Student: The target is a thioredoxin domain-containing protein from the Telluria group.

Target sequence: MHTRISTRAAALLAGALLSAGAAAKDALLRPWPAGRPTPPLQLTTLDGQPWDLAALRGKVVVVNFWAAWCGPCVEELPVLGALAGRDGVAVVGVNYKEPLDSIERFAAAHPLAYPVLRDRTGDAFKRWSPGVMPATIVVDRGGRARWRTVGEIPPDDTRLRGAIDALLAEPQTHQEHNQN

Starting binder sequence: GLVRVAEDEDYIIFYDPEEDKFFYREKGATEVYEADAKLHDGEYYIRIQNMAFVLPEEEVERAVAQ

A model of the two together, with the target as the first chain:
Amino acid sequence: MHTRISTRAAALLAGALLSAGAAAKDALLRPWPAGRPTPPLQLTTLDGQPWDLAALRGKVVVVNFWAAWCGPCVEELPVLGALAGRDGVAVVGVNYKEPLDSIERFAAAHPLAYPVLRDRTGDAFKRWSPGVMPATIVVDRGGRARWRTVGEIPPDDTRLRGAIDALLAEPQTHQEHNQN
Amino acid sequence: GLVRVAEDEDYIIFYDPEEDKFFYREKGATEVYEADAKLHDGEYYIRIQNMAFVLPEEEVERAVAQ
């Protein structure tokens, strides 16, 4: 058994640190690395339909890498659901290497308001994340990755939401032209 | 002793092969903390604050062997 559950004595004192910790770690939002191209994302949905990030040009796309056994991935589901309800925003959950029946069991217990894709090999995770989960990447309306964050998104986060708002407000001049 | 097994922009991750436990330290700090970890399908899921690092078991074994 490799898993160890360790209760820290500092956790009993964390009541005073809860606000400070949340403020210090909220929205560890970073720009997508300069010079790194946006990886392709072409996978299948749970019901076997092809899904391609390139088809979502015109929307801000929130790409979220997760697994059912990942506690912080589960804790942020309400934030992702709220983003999925926004006009001009698409959310997609990319499941890391889990069998279909495991994903379906999870979704039955935790209904998701957005499509789930299967990253059966983990190759998409390796291209989009530094090996950390949950990982959330914000793709602008032109299909370019602009922001990334790792770890649980807090329920009162303003940084990720603000970055999305800014991207929705950017001029869309090259792919949304009126072609009359 | 602790063996360095992974790092990212903010953290260094260590493994103690004698206790079979993971630890982490924030870069620029001196304090080392124990990290909860689970082995799932040949990969360690190492909880560090509000995130989880995914680290193949073979990479941990390789680091210990060096």

Tutor: Every structure and binding outcome here comes from a computed prediction of the interface, not from a measurement.

Student: Is E43M expected to increase the binder's affinity for the target?

Tutor: No, a decrease is expected. Binder E43 forms a salt bridge with target K97 and a hydrogen bond with target Y96. Methionine still rests against Y96 but makes neither polar interaction, which probably explains the loss. The start remains the parent sequence.

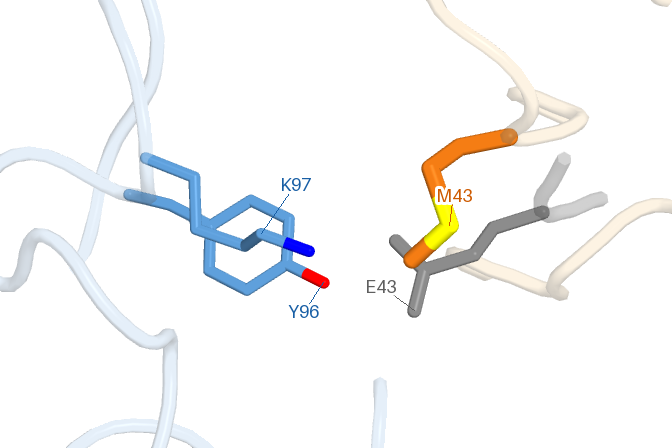
E43M beside target Y96 and K97, with the old side chain gray, the new one orange and target residues blue. Each close-up shows one of several predicted models, with close polar atoms joined by dashes; only those that persist from model to model count as bonds in the text.

Student: Quick question: do D8H and F53L together make it bind better?

Tutor: Yes, predicted binding goes up, and this becomes the parent sequence. In a binder loop, H8 settles against target V132, which aspartate only grazed. On the binder's sixth strand, L53 touches V132 as phenylalanine did. The binder also shifts, and neither substitution can take sole credit.

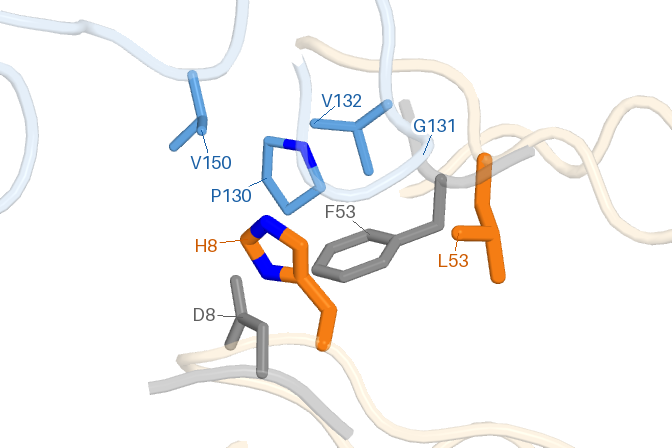
D8H and F53L near target P130, G131, V132 and V150.

Student: I'm tempted to drop H8D with Y33H. Would I miss a better binder?

Tutor: No, predicted binding is about the same, so the parent sequence stays. Aspartate gives up most of the contact with target V132, and binder loop position 33 has no lasting contact either way. This hints that F53L mattered more in the previous pair, though Y33H clouds the comparison.

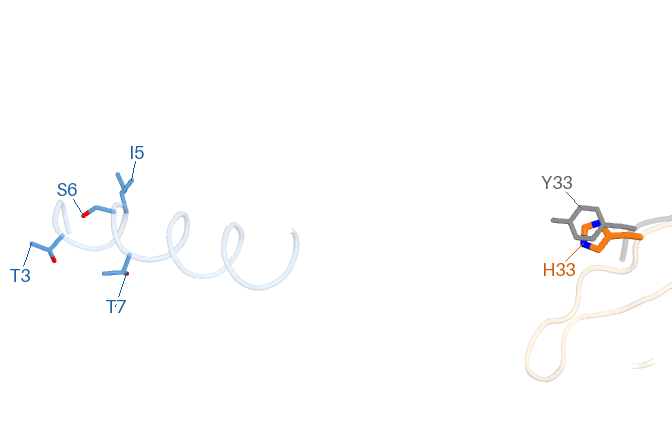
Y33H with target T3, I5, S6 and T7.

Student: Is H8Y expected to increase affinity?

Tutor: No, a decrease is expected. Tyrosine reaches target P130 and V150 as well as V132, yet the binder moves. Making room for the larger ring may cost more than the added contacts return.

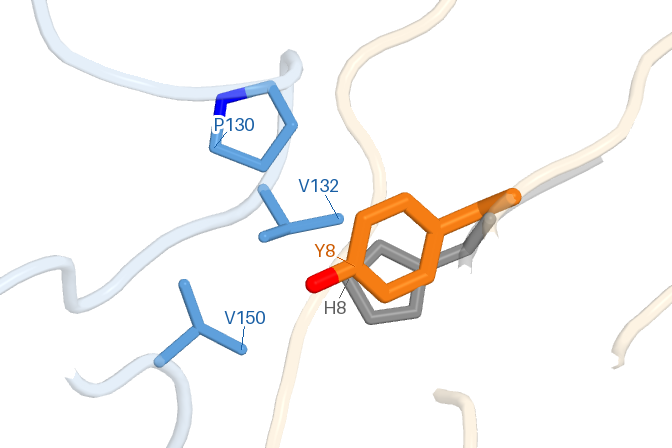
H8Y with target P130, V132 and V150.

Student: Does D36T with N50F make it bind better?

Tutor: No, it binds worse in the prediction. Binder loop position 36 makes no stable contact, and F50, also in a loop, keeps the backbone hydrogen bond and packing with target E152. Binder L53 loses touch with target V132, which may contribute, but the two substitutions cannot be separated.

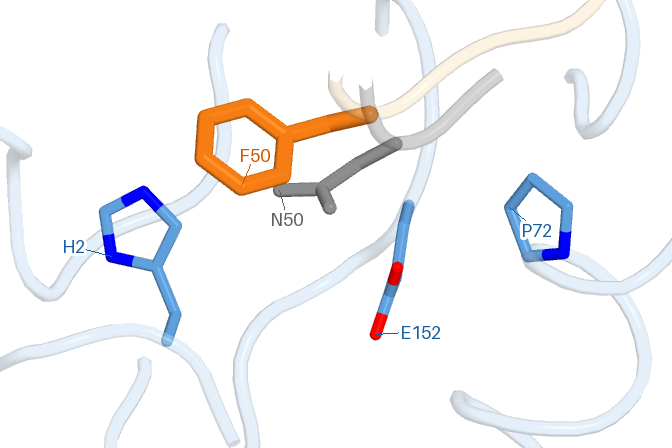
N50F with target H2, P72 and E152.

Student: Would dropping E31S with M51D mean missing a better binder?

Tutor: No, drop it; predicted binding falls sharply, and the binder can no longer be placed reliably. In the parent sequence, loop residue E31 has no steady partner, while M51 on the sixth strand lies against target V132. Putting a charge on that nonpolar surface is the likely problem, though this variant does not isolate it.

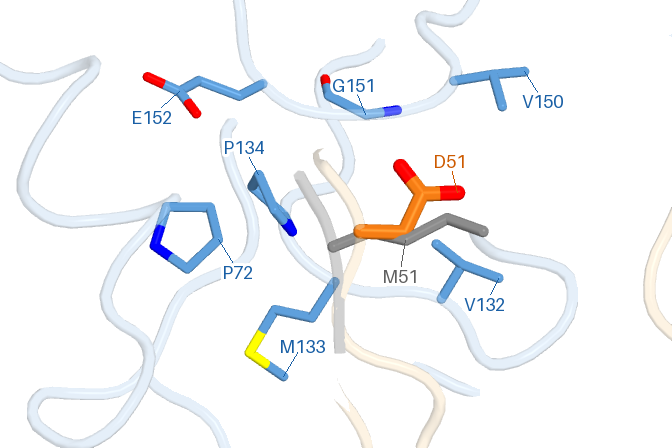
M51D with target V132, M133, P134 and V150.

Student: Are D10W and N50Y together expected to raise affinity?

Tutor: No, a decrease is expected. Binder loop position 10 trades its salt bridge with target R30 for packing against target L28, R30 and V150. Binder Y50 keeps the backbone bond to target E152 and adds a hydrogen bond to the backbone of target A22. The lost charge pair may outweigh these gains, or an aromatic ring may suit position 50 poorly.

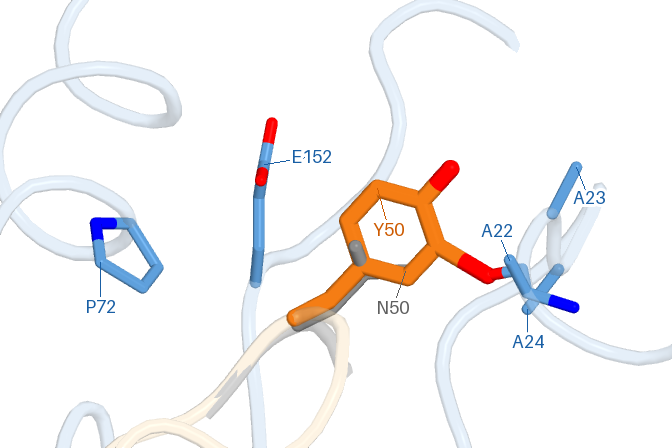
N50Y near target A22 and E152, with the old binder laid onto the new pose.

Student: Quick question: does V32L improve binding?

Tutor: No, predicted binding stays about the same. Neither side chain holds a steady target contact from this binder loop in this comparison, so the extra carbon seems to have little to do.

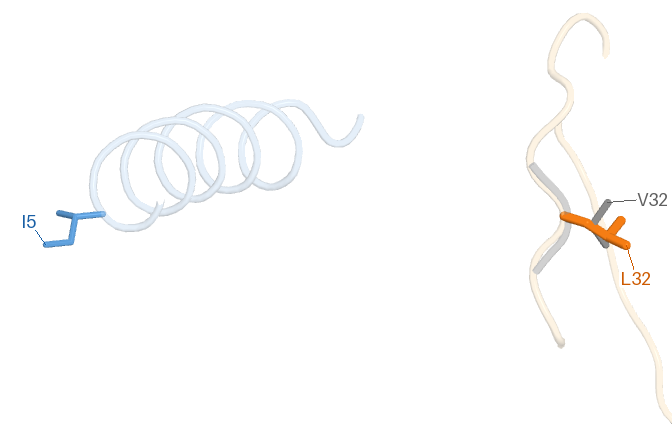
V32L with target I5.

Student: If I skip L53H, do I miss a better binder?

Tutor: No, it is predicted to bind about the same. Histidine lies against target V132 just as leucine does, so this strand position apparently tolerates some polarity. The parent sequence keeps L53.

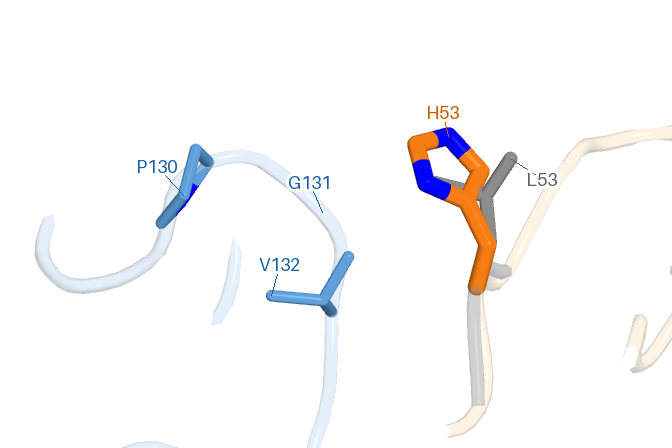
L53H with target P130, G131 and V132.

Student: Is Y45R expected to increase affinity?

Tutor: Yes, a large increase is expected, and this becomes the parent sequence. On the binder's fifth strand, arginine takes over tyrosine's contact with target W69. The binder shifts, and its V54 now reaches W69 too. A flexible, positively charged side chain can lie favorably across a tryptophan ring, which may allow a better fit.

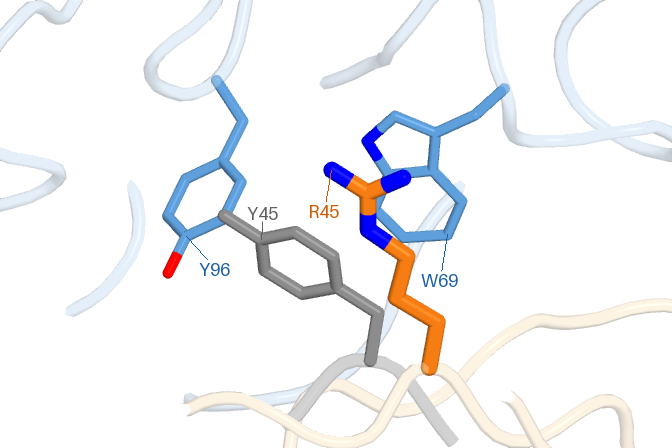
Y45R with target W69 and Y96.

Student: Does H8T with A52V make it bind better?

Tutor: Yes, modelled binding goes up, and both join the parent sequence. On the sixth strand, V52 keeps the backbone hydrogen bond to target M133 and contact with target W69, and also reaches target P72. Binder N50 gains a hydrogen bond to the backbone of target E152. Meanwhile binder T8 only brushes target V132, and binder V54 leaves W69. Fuller nonpolar packing by valine is a plausible cause, but it is not tested alone.

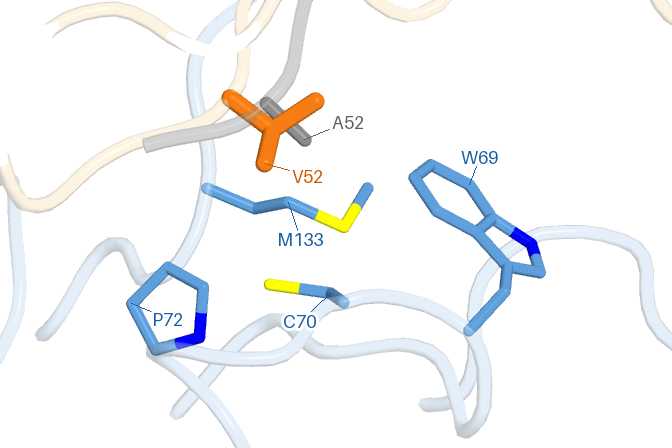
A52V with target W69, C70, P72 and M133.

Student: I'm tempted to drop N50K. Would I lose a better binder?

Tutor: No, predicted binding is about the same. Lysine keeps the backbone pairing with target E152 and leans on that residue, but loses asparagine's additional hydrogen bond. Binder M51 also slips off target V150. The backbone bond may matter more here than the side chain's.

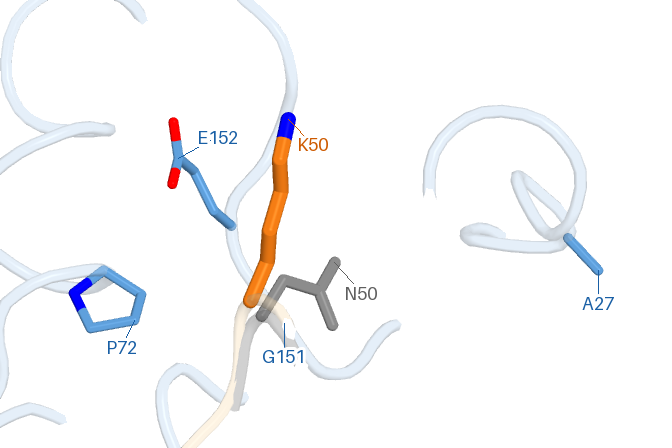
N50K with target A27, P72, G151 and E152.

Student: Is Q49E expected to increase affinity?

Tutor: No change is expected. Binder loop residue Q49 only skims target A24, and glutamate finds no steady partner, so little is lost or gained.

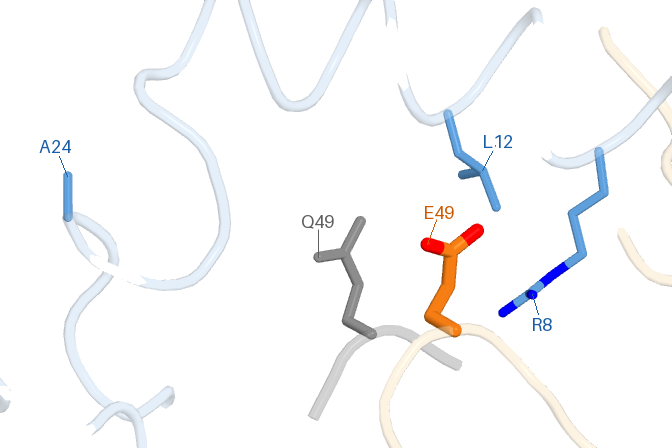
Q49E with target R8, L12 and A24.

Student: Quick question: does R45L with M51V improve binding?

Tutor: No, it is predicted to bind worse. Binder L45 still meets target W69, and binder V51 still meets target V132 and V150. The binder shifts, bringing its T8 onto V132 but costing its N50 the additional hydrogen bond to target E152. Either shorter side chain could fit less well; the contacts do not settle which.

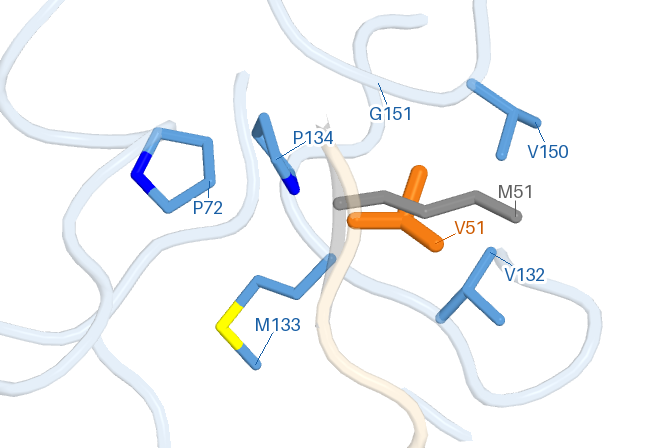
M51V with target V132, M133, P134 and V150.

Student: Would leaving out V54L mean missing a better binder?

Tutor: No, modelled binding is about the same. On the sixth strand, leucine keeps the packing against target Y96 and F125 and the backbone bond to target G131. It adds contact with target W69, but binder E43 loses its salt bridge to target K97, so the effects may cancel.

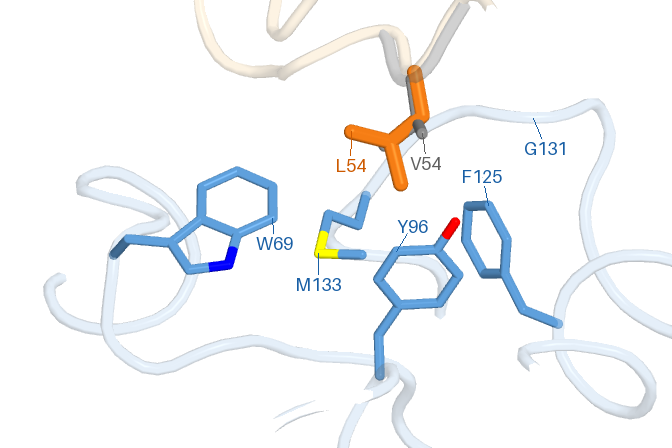
V54L with target W69, Y96, F125 and G131.

Student: Are K21R and R45Q together expected to increase affinity?

Tutor: No change is expected. Position 21, on the binder's third strand, has no steady target contact, and glutamine at 45 still lies against target W69. That suggests a positive charge is not essential there, and a long polar side chain may be enough.

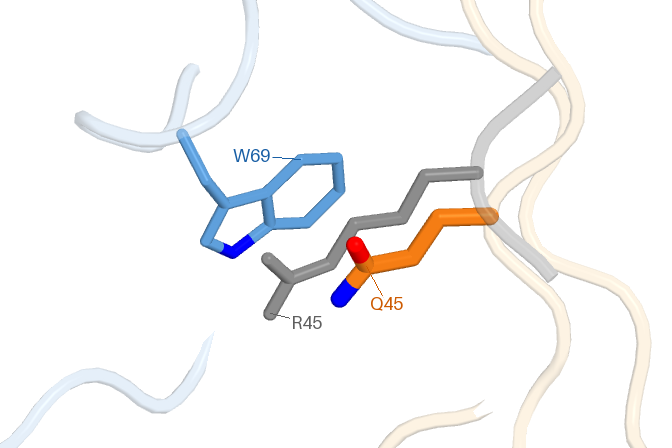
R45Q with target W69.

Student: Does E26H make it bind better?

Tutor: No, predicted binding stays about the same. This substitution on the third strand removes a salt bridge to target K25 and puts nothing in its place, so that charge pair seems to contribute little.

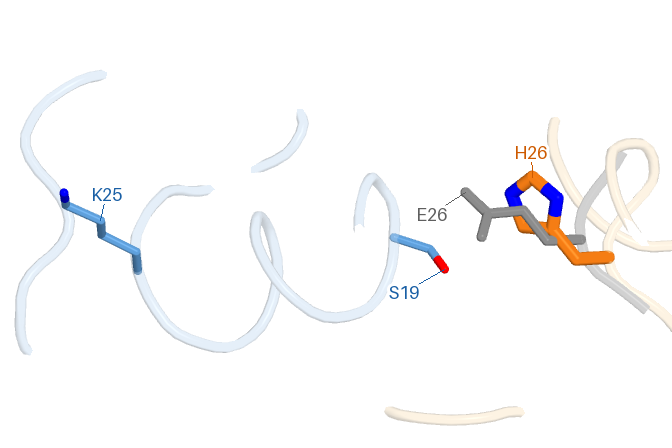
E26H with target S19 and K25.

Student: I'm tempted to drop I12V with R45Q. Would I miss a better binder?

Tutor: No, it is expected to bind about the same. Position 12, on the binder's second strand, makes no lasting target contact. Glutamine again maintains the contact with target W69, supporting it as a stand-in for arginine.

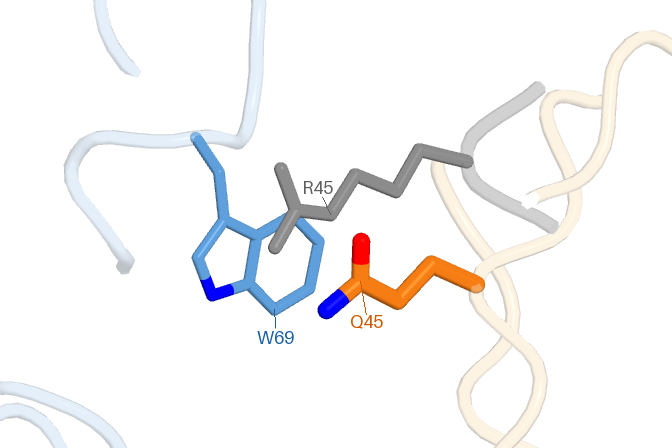
R45Q beside target W69.

Student: Which variant is best overall, and what does this target want from a binder?

Tutor: The best carries D8T, Y45R, A52V and F53L relative to the start. It is predicted to bind far better, with a confidently modelled interface.

Its sequence: GLVRVAETEDYIIFYDPEEDKFFYREKGATEVYEADAKLHDGEYRIRIQNMVLVLPEEEVERAVAQ

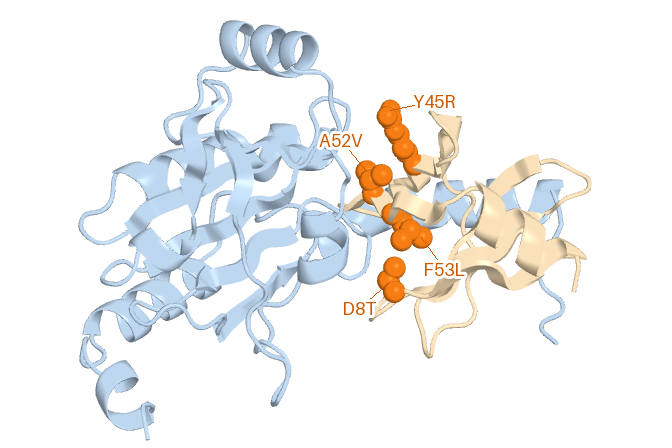
The whole final complex, with the target pale blue, the binder pale orange and side chains that differ from the start as orange spheres.

Tutor: The predictions favor an interface built on binder positions 50 to 54, with backbone hydrogen bonds from 50, 52 and 54 to target E152, M133 and G131, respectively. Medium-sized nonpolar side chains suit this stretch: binder M51 against target V132 and V150, V52 against target W69 and P72, and V54 against target Y96 and F125. Leucine also serves at 54, and either leucine or histidine at 53.

Around that core, they favor arginine or glutamine at binder 45 against target W69, and glutamate at 43 for target Y96 and K97. The best variant also keeps acidic E9 and D10 paired with target R30, with E9 reaching target R148 too.

They disfavor tyrosine at binder 8 or 45 and methionine at 43. On the less certain evidence of paired substitutions, they also disfavor aromatic rings at 10 or 50, leucine at 45 with valine at 51, and above all aspartate at 51.